An arginine offers a binding partner both a positive charge and a long, partly nonpolar stalk, and covering it means paying for the water it loses. This site, on a DUF3489 domain-containing protein from Rhodospirillales, set arginines beside leucine, proline and tryptophan, across helices and their connecting loop. An antibody Fv had to accommodate both kinds of chemistry. All structures and outcomes here were computed rather than measured, and real binding may differ.

Target: MAPPPEKKDRRPRDSKQAQLIAMLKRPQGASINEIVSSFGWLPRTARGAIAGALKKKLGLNIVSEKIDSRRIYRIKE

Starting Fv: VH: EVQLLESGGGLVQPGGSLRLSCAASGFTLGDDDLMWVRQAPGKGLEWVSGIYVRDDVIVYADSVKGRFTISRDNSKNTLYLQMNSLRAEDTAVYYCAYEKSTYTGYDGISIWGQGTMVTVSS VL: DIQMTQSPSTLSASVGDRVTITCRASQSVSNELAWYQQKPGKAPKLLIYKASSLASGVPSRFSGSGSGTEFTLTISSLQPDDFATYYCQQNLKPPTFGQGTKVEIK

Predicted complex (target, then binder):
Amino acid sequence: MAPPPEKKDRRPRDSKQAQLIAMLKRPQGASINEIVSSFGWLPRTARGAIAGALKKKLGLNIVSEKIDSRRIYRIKE
Amino acid sequence: EVQLLESGGGLVQPGGSLRLSCAASGFTLGDDDLMWVRQAPGKGLEWVSGIYVRDDVIVYADSVKGRFTISRDNSKNTLYLQMNSLRAEDTAVYYCAYEKSTYTGYDGISIWGQGTMVTVSS
Amino acid sequence: DIQMTQSPSTLSASVGDRVTITCRASQSVSNELAWYQQKPGKAPKLLIYKASSLASGVPSRFSGSGSGTEFTLTISSLQPDDFATYYCQQNLKPPTFGQGTKVEIK
Repeated sequence: MAPPPEKKDRRPRDSKQAQLIAMLKRPQGASINEIVSSFGWLPRTARGAIAGALKKKLGLNIVSEKIDSRRIYRIKE
Repeated sequence: EVQLLESGGGLVQPGGSLRLSCAASGFTLGDDDLMWVRQAPGKGLEWVSGIYVRDDVIVYADSVKGRFTISRDNSKNTLYLQMNSLRAEDTAVYYCAYEKSTYTGYDGISIWGQGTMVTVSS
Repeated sequence: DIQMTQSPSTLSASVGDRVTITCRASQSVSNELAWYQQKPGKAPKLLIYKASSLASGVPSRFSGSGSGTEFTLTISSLQPDDFATYYCQQNLKPPTFGQGTKVEIK
């Protein structure tokens, strides 16, 4: 009989923060609209997570650029 | 003096349509956030829809998705709510509301209209 | 959806009383919380944003505190103009409001 799965710990990769980081690490990055759609947030919540939690607190190198009238955010190494 | 003024409310039968207007005066709508919030008689406040111009995003409450359409016309400094397939539970005072768009903060809904009443009844 | 629950639903108080209203969120909203005052037949009026920031023109007897899931609106000395219904509202996700707290004259 297989042991039950361990679900005691929610590590960063299971959090909305970890999901956002993964989304921004994609080659295509993400727009605010994509982030809003994925997390059910308001736009300012998405911007706050990028600027505050990821950029300021975690020190991630996040860049953005306008592509076809959409602002795309990405994590740059 | 800054003001939001709603119009277009009235009595309509179930399945009917209405278009609400909200004219801004004393300020320009610009890139700020605009929304509709409703209040059924004797009940609390329920957010309906928001238009977030800075981010090119429109969001609807699940209860109105597919039936209501929010839009704006900057040349007329006016916000609209097209309401189709109306139901009795849509009966409410509808407020137009404004929130200054900030990059990361929430400054609250600082300007409200006085509301326009929509009654959906047979 | 984030559910907002206020307590009490109704509160009777006298002029001069210290009034406290509590708002609980079903999940953390950080400090993304606002308080509104509404009088019968009138639109809501913003009192507090970001949990504790006083909106322009709001008397200093109003204050807000809390973060995460529990928030408090306090009126330090109730005035006749303060008899109204009060709503909390989260803005982390599409806005939701508490059910309201009616403050009535005792």

Numbering ran sequentially along each chain. Antibody residues are labelled VH or VL, and unlabelled residues belong to the target. Each mutant was compared with the template, the best design up to that point.

## Mutant 1: VH 52 and 103

VH changed from Y to P at position 52 and Y to R at position 103. VH Y52 had rested on L42 and P43, while VH Y103 lay against R47 and made a backbone hydrogen bond with it.

Predicted affinity fell, and no reliable binding pose emerged. Proline could have distorted CDR-H2, or the arginine could have repelled R47; their effects were not separated.

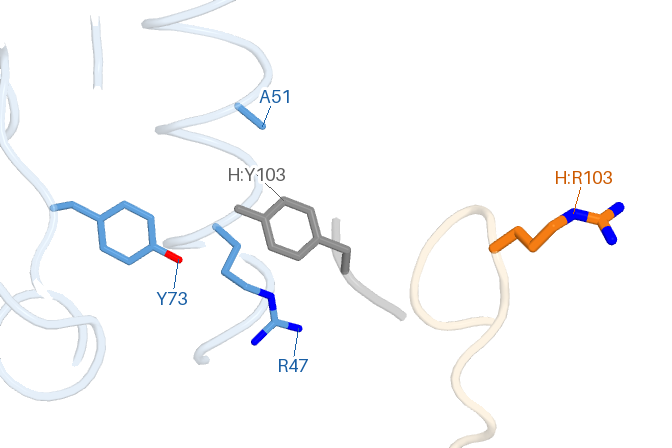
Y to R at VH 103, overlaid on the template pose near R47, A51 and Y73, with the old side chain gray, the new one orange and target residues blue. These views use one predicted model apiece and draw its polar contacts as dashes; the description keeps to bonds found in a majority of the models.

## Mutant 2: VH 55

The mutation was D to N at VH position 55. The aspartate had formed a salt bridge with R47 and touched I32 and P43.

This was predicted to be harmful, and the mutant could not be placed with confidence. Asparagine is nearly the same shape but neutral, which suggested that the negative charge mattered.

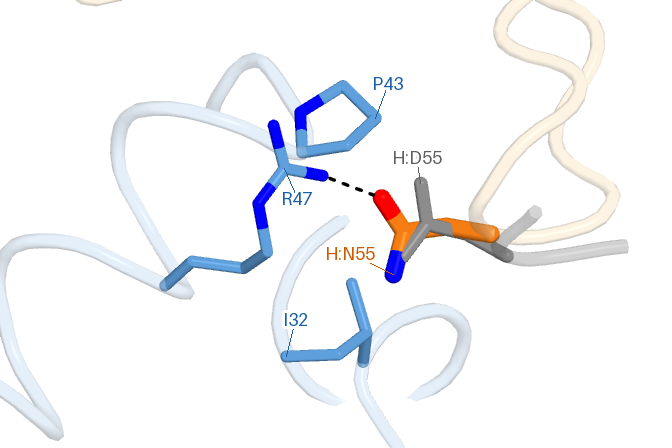
D to N at VH 55, with I32, P43 and R47.

## Mutant 3: VH 52 and 105, VL 95

VH took Y to D at position 52 and G to A at position 105, and VL took P to E at position 95. VH Y52 had covered L42 and P43, VH G105 had a backbone hydrogen bond with R44, and VL P95 touched L42.

Together these were predicted to be roughly harmless, and the template stayed. The pose was uncertain, so contacts could not explain why acids were tolerated in place of nonpolar packing.

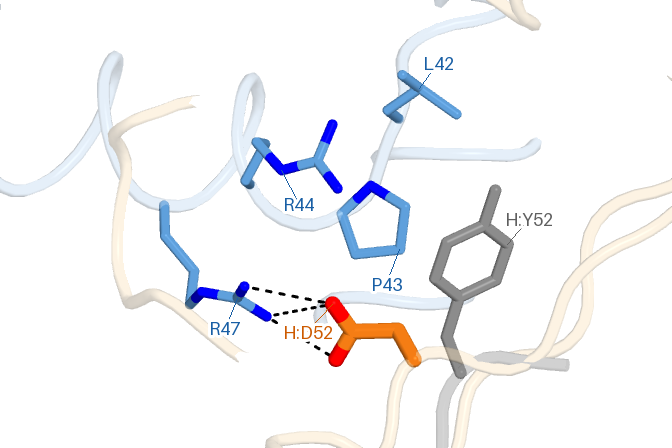
Y to D at VH 52, with L42, P43, R44 and R47.

## Mutant 4: VH 52

Y to Q at VH position 52 replaced the ring lying on L42 and P43.

The modelled interface deteriorated, leaving no dependable pose. Flexible, polar glutamine may have covered this patch less well, although mutant 3 showed that losing the ring did not always carry a net predicted cost.

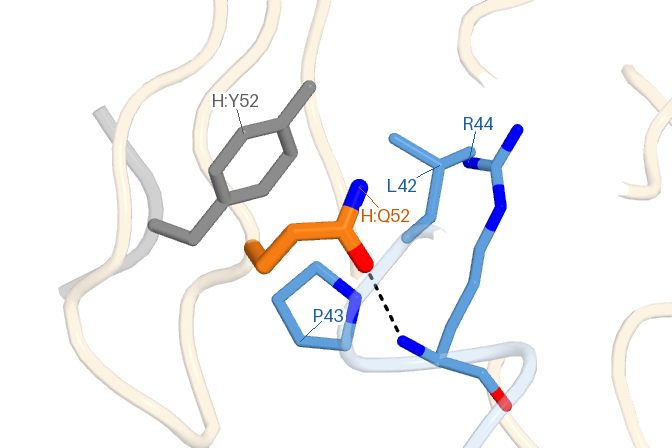
Y to Q at VH 52, with L42, P43 and R44.

## Mutant 5: VH 103

In CDR-H3, Y to W at position 103 enlarged the ring of a residue that contacted R47 through packing and a backbone hydrogen bond.

Predicted affinity was about unchanged, and the template was kept. Tryptophan preserved both interactions and also reached Y73, while VH R54 no longer sat near the like-charged R47. Neither difference appeared to count for much.

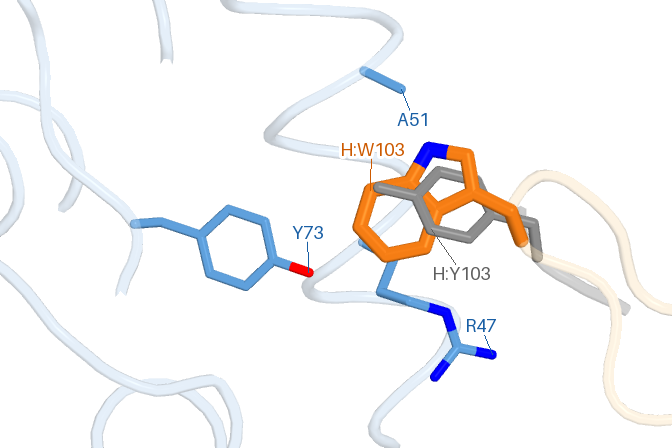
Y to W at VH 103, with R47, A51 and Y73.

## Mutant 6: VH 33 and 55

VH received D to H at position 33 and D to E at position 55. These aspartates had formed salt bridges with R44 and R47, respectively.

Predicted affinity fell, with no trustworthy pose. Mostly neutral histidine would be a weaker partner for R44, and glutamate, though still acidic, may have been too long. Either could have been responsible.

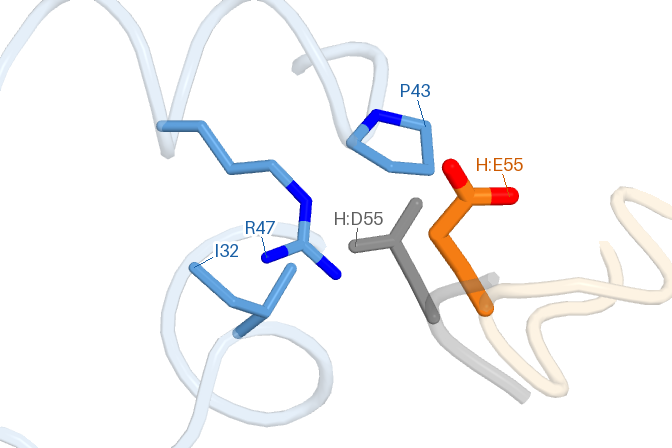
D to E at VH 55, with I32, P43 and R47.

## Mutant 7: VH 106, VL 93 and 94

Y to M at VH position 106 accompanied K to I at position 93 and P to A at position 94 of VL. VH Y106 had leaned on R44. VL K93 lay on G40 and W41, close to the like-charged K16, and VL P94 grazed G40 and L42.

The combination was predicted to be harmful, and its placement remained unresolved. Any relief of repulsion from K16 was perhaps outweighed by altered packing or a looser CDR-L3.

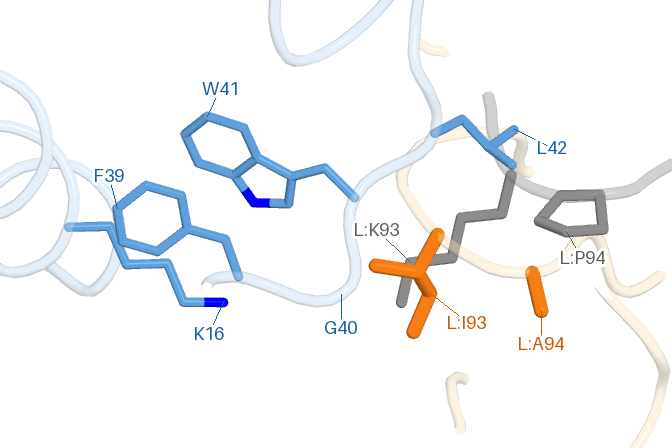
K to I at VL 93 and P to A at VL 94, with K16, F39, G40, W41 and L42.

## Mutant 8: VH 55 and 106, VL 95

This mutant carried D to R at position 55 and Y to R at position 106 in VH, plus P to N at VL position 95. The original residues had contacted R47, R44 and L42, respectively, the first through a salt bridge.

The modelled interface deteriorated and no clear pose was found. Bringing arginines toward arginines plausibly caused repulsion, though the lost proline could also have contributed.

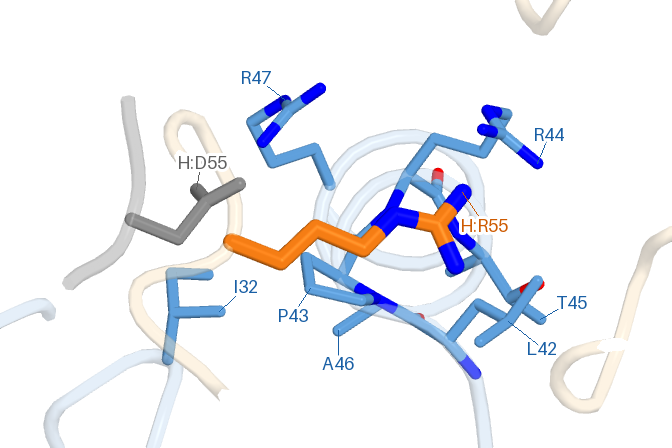
D to R at VH 55, overlaid on the template pose, with I32, L42, P43, R44 and R47 among the residues drawn.

## Mutant 9: VH 102

T to D at VH position 102 altered a residue that shared a backbone hydrogen bond with R47.

The mutation was predicted to be neutral and was not retained. Without a reliable pose, it was unclear whether the new acid reached R47 at all.

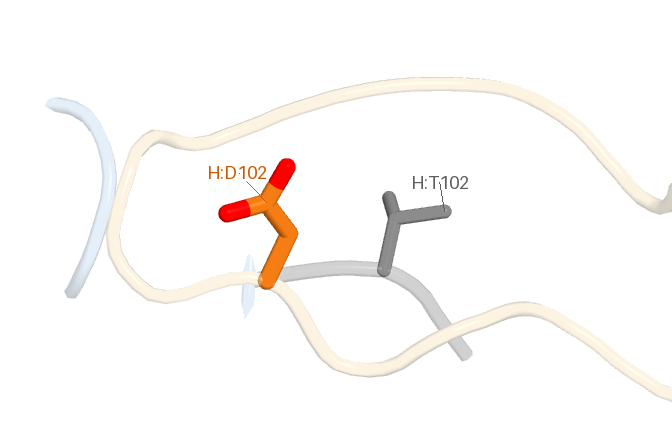
T to D at VH 102, with no target residue near enough to be drawn.

## Mutant 10: VH 52, 55 and 57

CDR-H2 changed from Y to V at position 52, D to Y at position 55 and V to S at position 57. All the original residues had touched P43. VH Y52 also met L42, VH D55 met I32 and paired with R47, and VH V57 met N33.

Predicted affinity dropped, and the binding geometry was uncertain. Removing the acid fitted the earlier losses at VH 55, but the smaller neighbours may also have left P43 poorly covered.

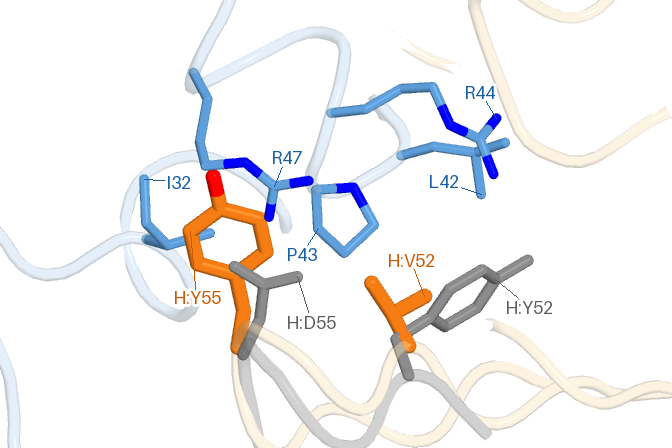
D to Y at VH 55 and Y to V at VH 52, overlaid on the template pose, with I32, L42, P43, R44 and R47.

## Mutant 11: VH 57 and 105, VL 32

VH took V to I at position 57 and G to E at position 105, alongside E to Y at VL position 32. VH V57 had touched N33 and P43, VH G105 had a backbone hydrogen bond with R44, and VL E32 had no consistent target contact.

The modelled interface improved, and this mutant became the template. VH I57 kept the valine's contacts and extended to V36, while VL Y32 settled against T45. VH E105 only brushed R44, and VL N91 lost a hydrogen bond to that arginine. Added packing was a plausible source of the gain, but no mutation was tested alone.

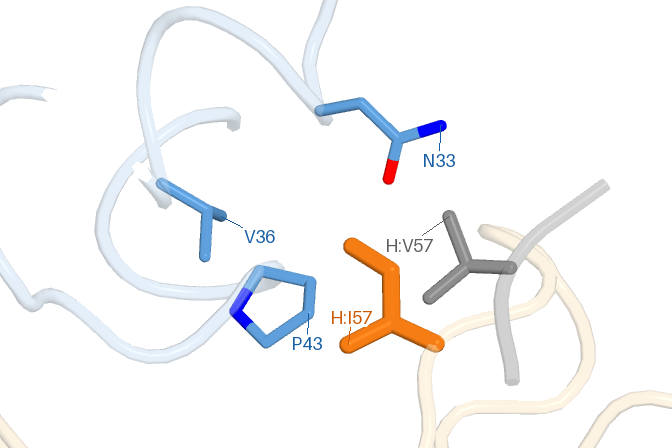
V to I at VH 57, with N33, V36 and P43.

## Mutant 12: VL 92

The mutation was L to F at VL position 92. Leucine had packed against W41 and T45, with a backbone-to-backbone hydrogen bond to L42 and another backbone hydrogen bond with T45.

Predicted affinity rose, and phenylalanine was carried forward. It kept all those interactions, and VH T104 now packed against R47. The broader ring probably filled the space beside W41 better without disturbing the backbone pairing.

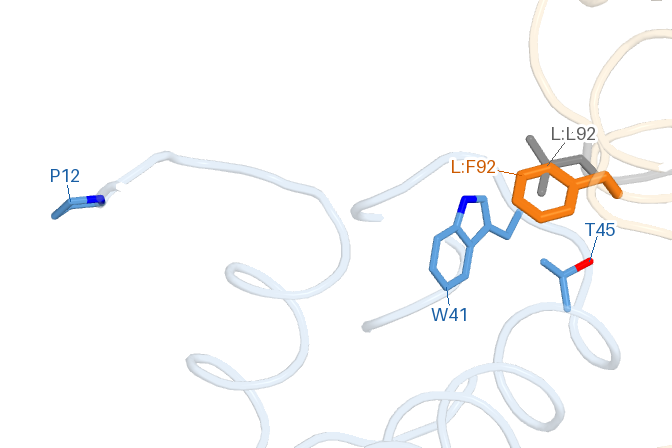
L to F at VL 92, with P12, W41 and T45.

## Mutant 13: VH 102 and 105, VL 91

Aspartates entered through T to D at VH position 102, E to D at VH position 105 and N to D at VL position 91. VH T102 and VH E105 had only skimmed R47 and R44, respectively. In the current template, VL N91 was hydrogen-bonded to R44.

These mutations were predicted to be harmful overall. VL D91 gained a salt bridge with R44 and a backbone hydrogen bond with T45, but neither new VH aspartate held a steady contact. R47 lost its backbone hydrogen bond with VH Y103 and its packing with VH T104. A shift in CDR-H3 may have cost more than the salt bridge supplied.

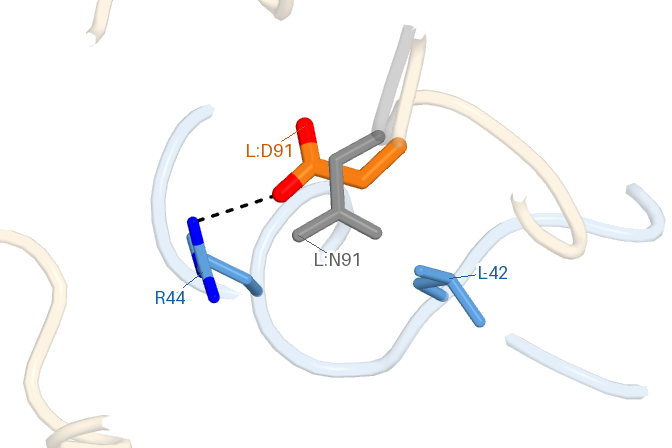
N to D at VL 91, with L42 and R44.

## Mutant 14: VH 101 and 106

CDR-H3 received S to D at position 101 and Y to Q at position 106. The serine had made only slight contact with R47, and the tyrosine had rested on R44.

The pair was predicted to be helpful and entered the template. VH D101 packed against R44 and formed a salt bridge with R47, whereas VH Q106 merely grazed R44 and T45. VH D55 gained a backbone hydrogen bond with N33, and VH E99 added packing against R44. An acid reaching both arginines was a likely explanation, though its contribution was not isolated.

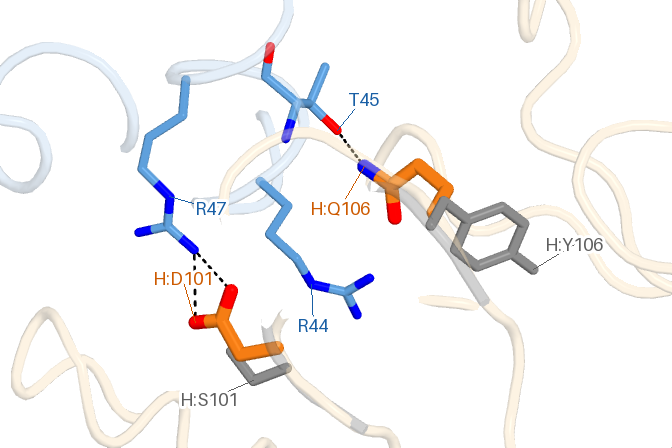
Y to Q at VH 106 and S to D at VH 101, with R44, T45 and R47.

## Mutant 15: VH 103

Y to D at VH position 103 changed a residue whose contact was now a backbone hydrogen bond with R47.

Predicted affinity held about level, so the template stood. Aspartate kept that bond and added a salt bridge with R47. VH I57 reached I32, but VH D55 lost its backbone hydrogen bond with N33. With VH D55 and VH D101 already beside R47, another acid may have had little to add.

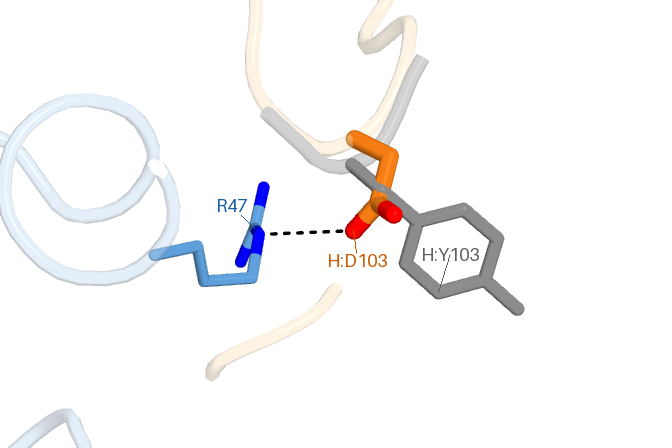
Y to D at VH 103, with R47.

## What the predictions favored

Mutant 14 was the best design overall, carrying I57, D101, E105 and Q106 in VH and Y32 and F92 in VL. Its predicted affinity was far above that of the starting Fv, with moderate confidence in the modelled interface.

Final Fv: VH: EVQLLESGGGLVQPGGSLRLSCAASGFTLGDDDLMWVRQAPGKGLEWVSGIYVRDDIIVYADSVKGRFTISRDNSKNTLYLQMNSLRAEDTAVYYCAYEKDTYTEQDGISIWGQGTMVTVSS VL: DIQMTQSPSTLSASVGDRVTITCRASQSVSNYLAWYQQKPGKAPKLLIYKASSLASGVPSRFSGSGSGTEFTLTISSLQPDDFATYYCQQNFKPPTFGQGTKVEIK

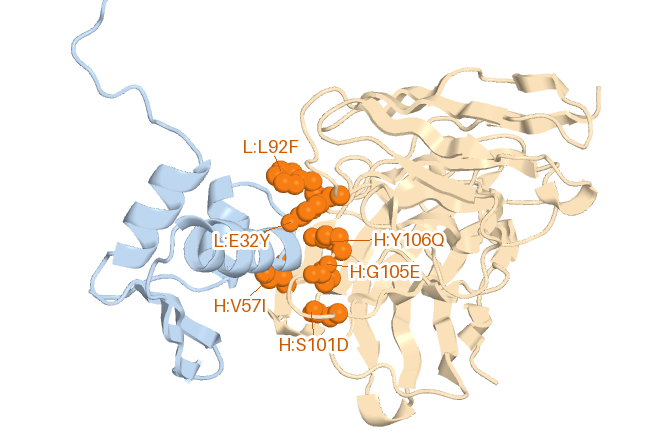
The final complex, with the target pale blue, the Fv pale orange and side chains that differ from the start as orange spheres.

The predictions favored well-placed acids at the target's arginines: VH D33 and VH E99 at R44, and VH D55 and VH D101 at R47. The clearest single-mutation evidence for charge came from VH 55, where even asparagine was unfavorable.

Around these, the models favored nonpolar and aromatic cover: VH Y52 and VL P95 on L42, VH I57 on V36 and P43, VL Y32 on T45, and VL F92 on W41 and T45. The phenylalanine was the only gain traced to a single mutation, and it preserved the backbone pairing with L42. VH 103 accepted tyrosine, tryptophan or aspartate, each keeping the backbone hydrogen bond with R47.

The predictions argued against removing the acid at VH 55 and, less directly, against placing arginines opposite R44 and R47. They also gave no support to adding acids indiscriminately, since a new salt bridge brought no net gain when the arginine was already well paired or when neighbouring contacts were lost.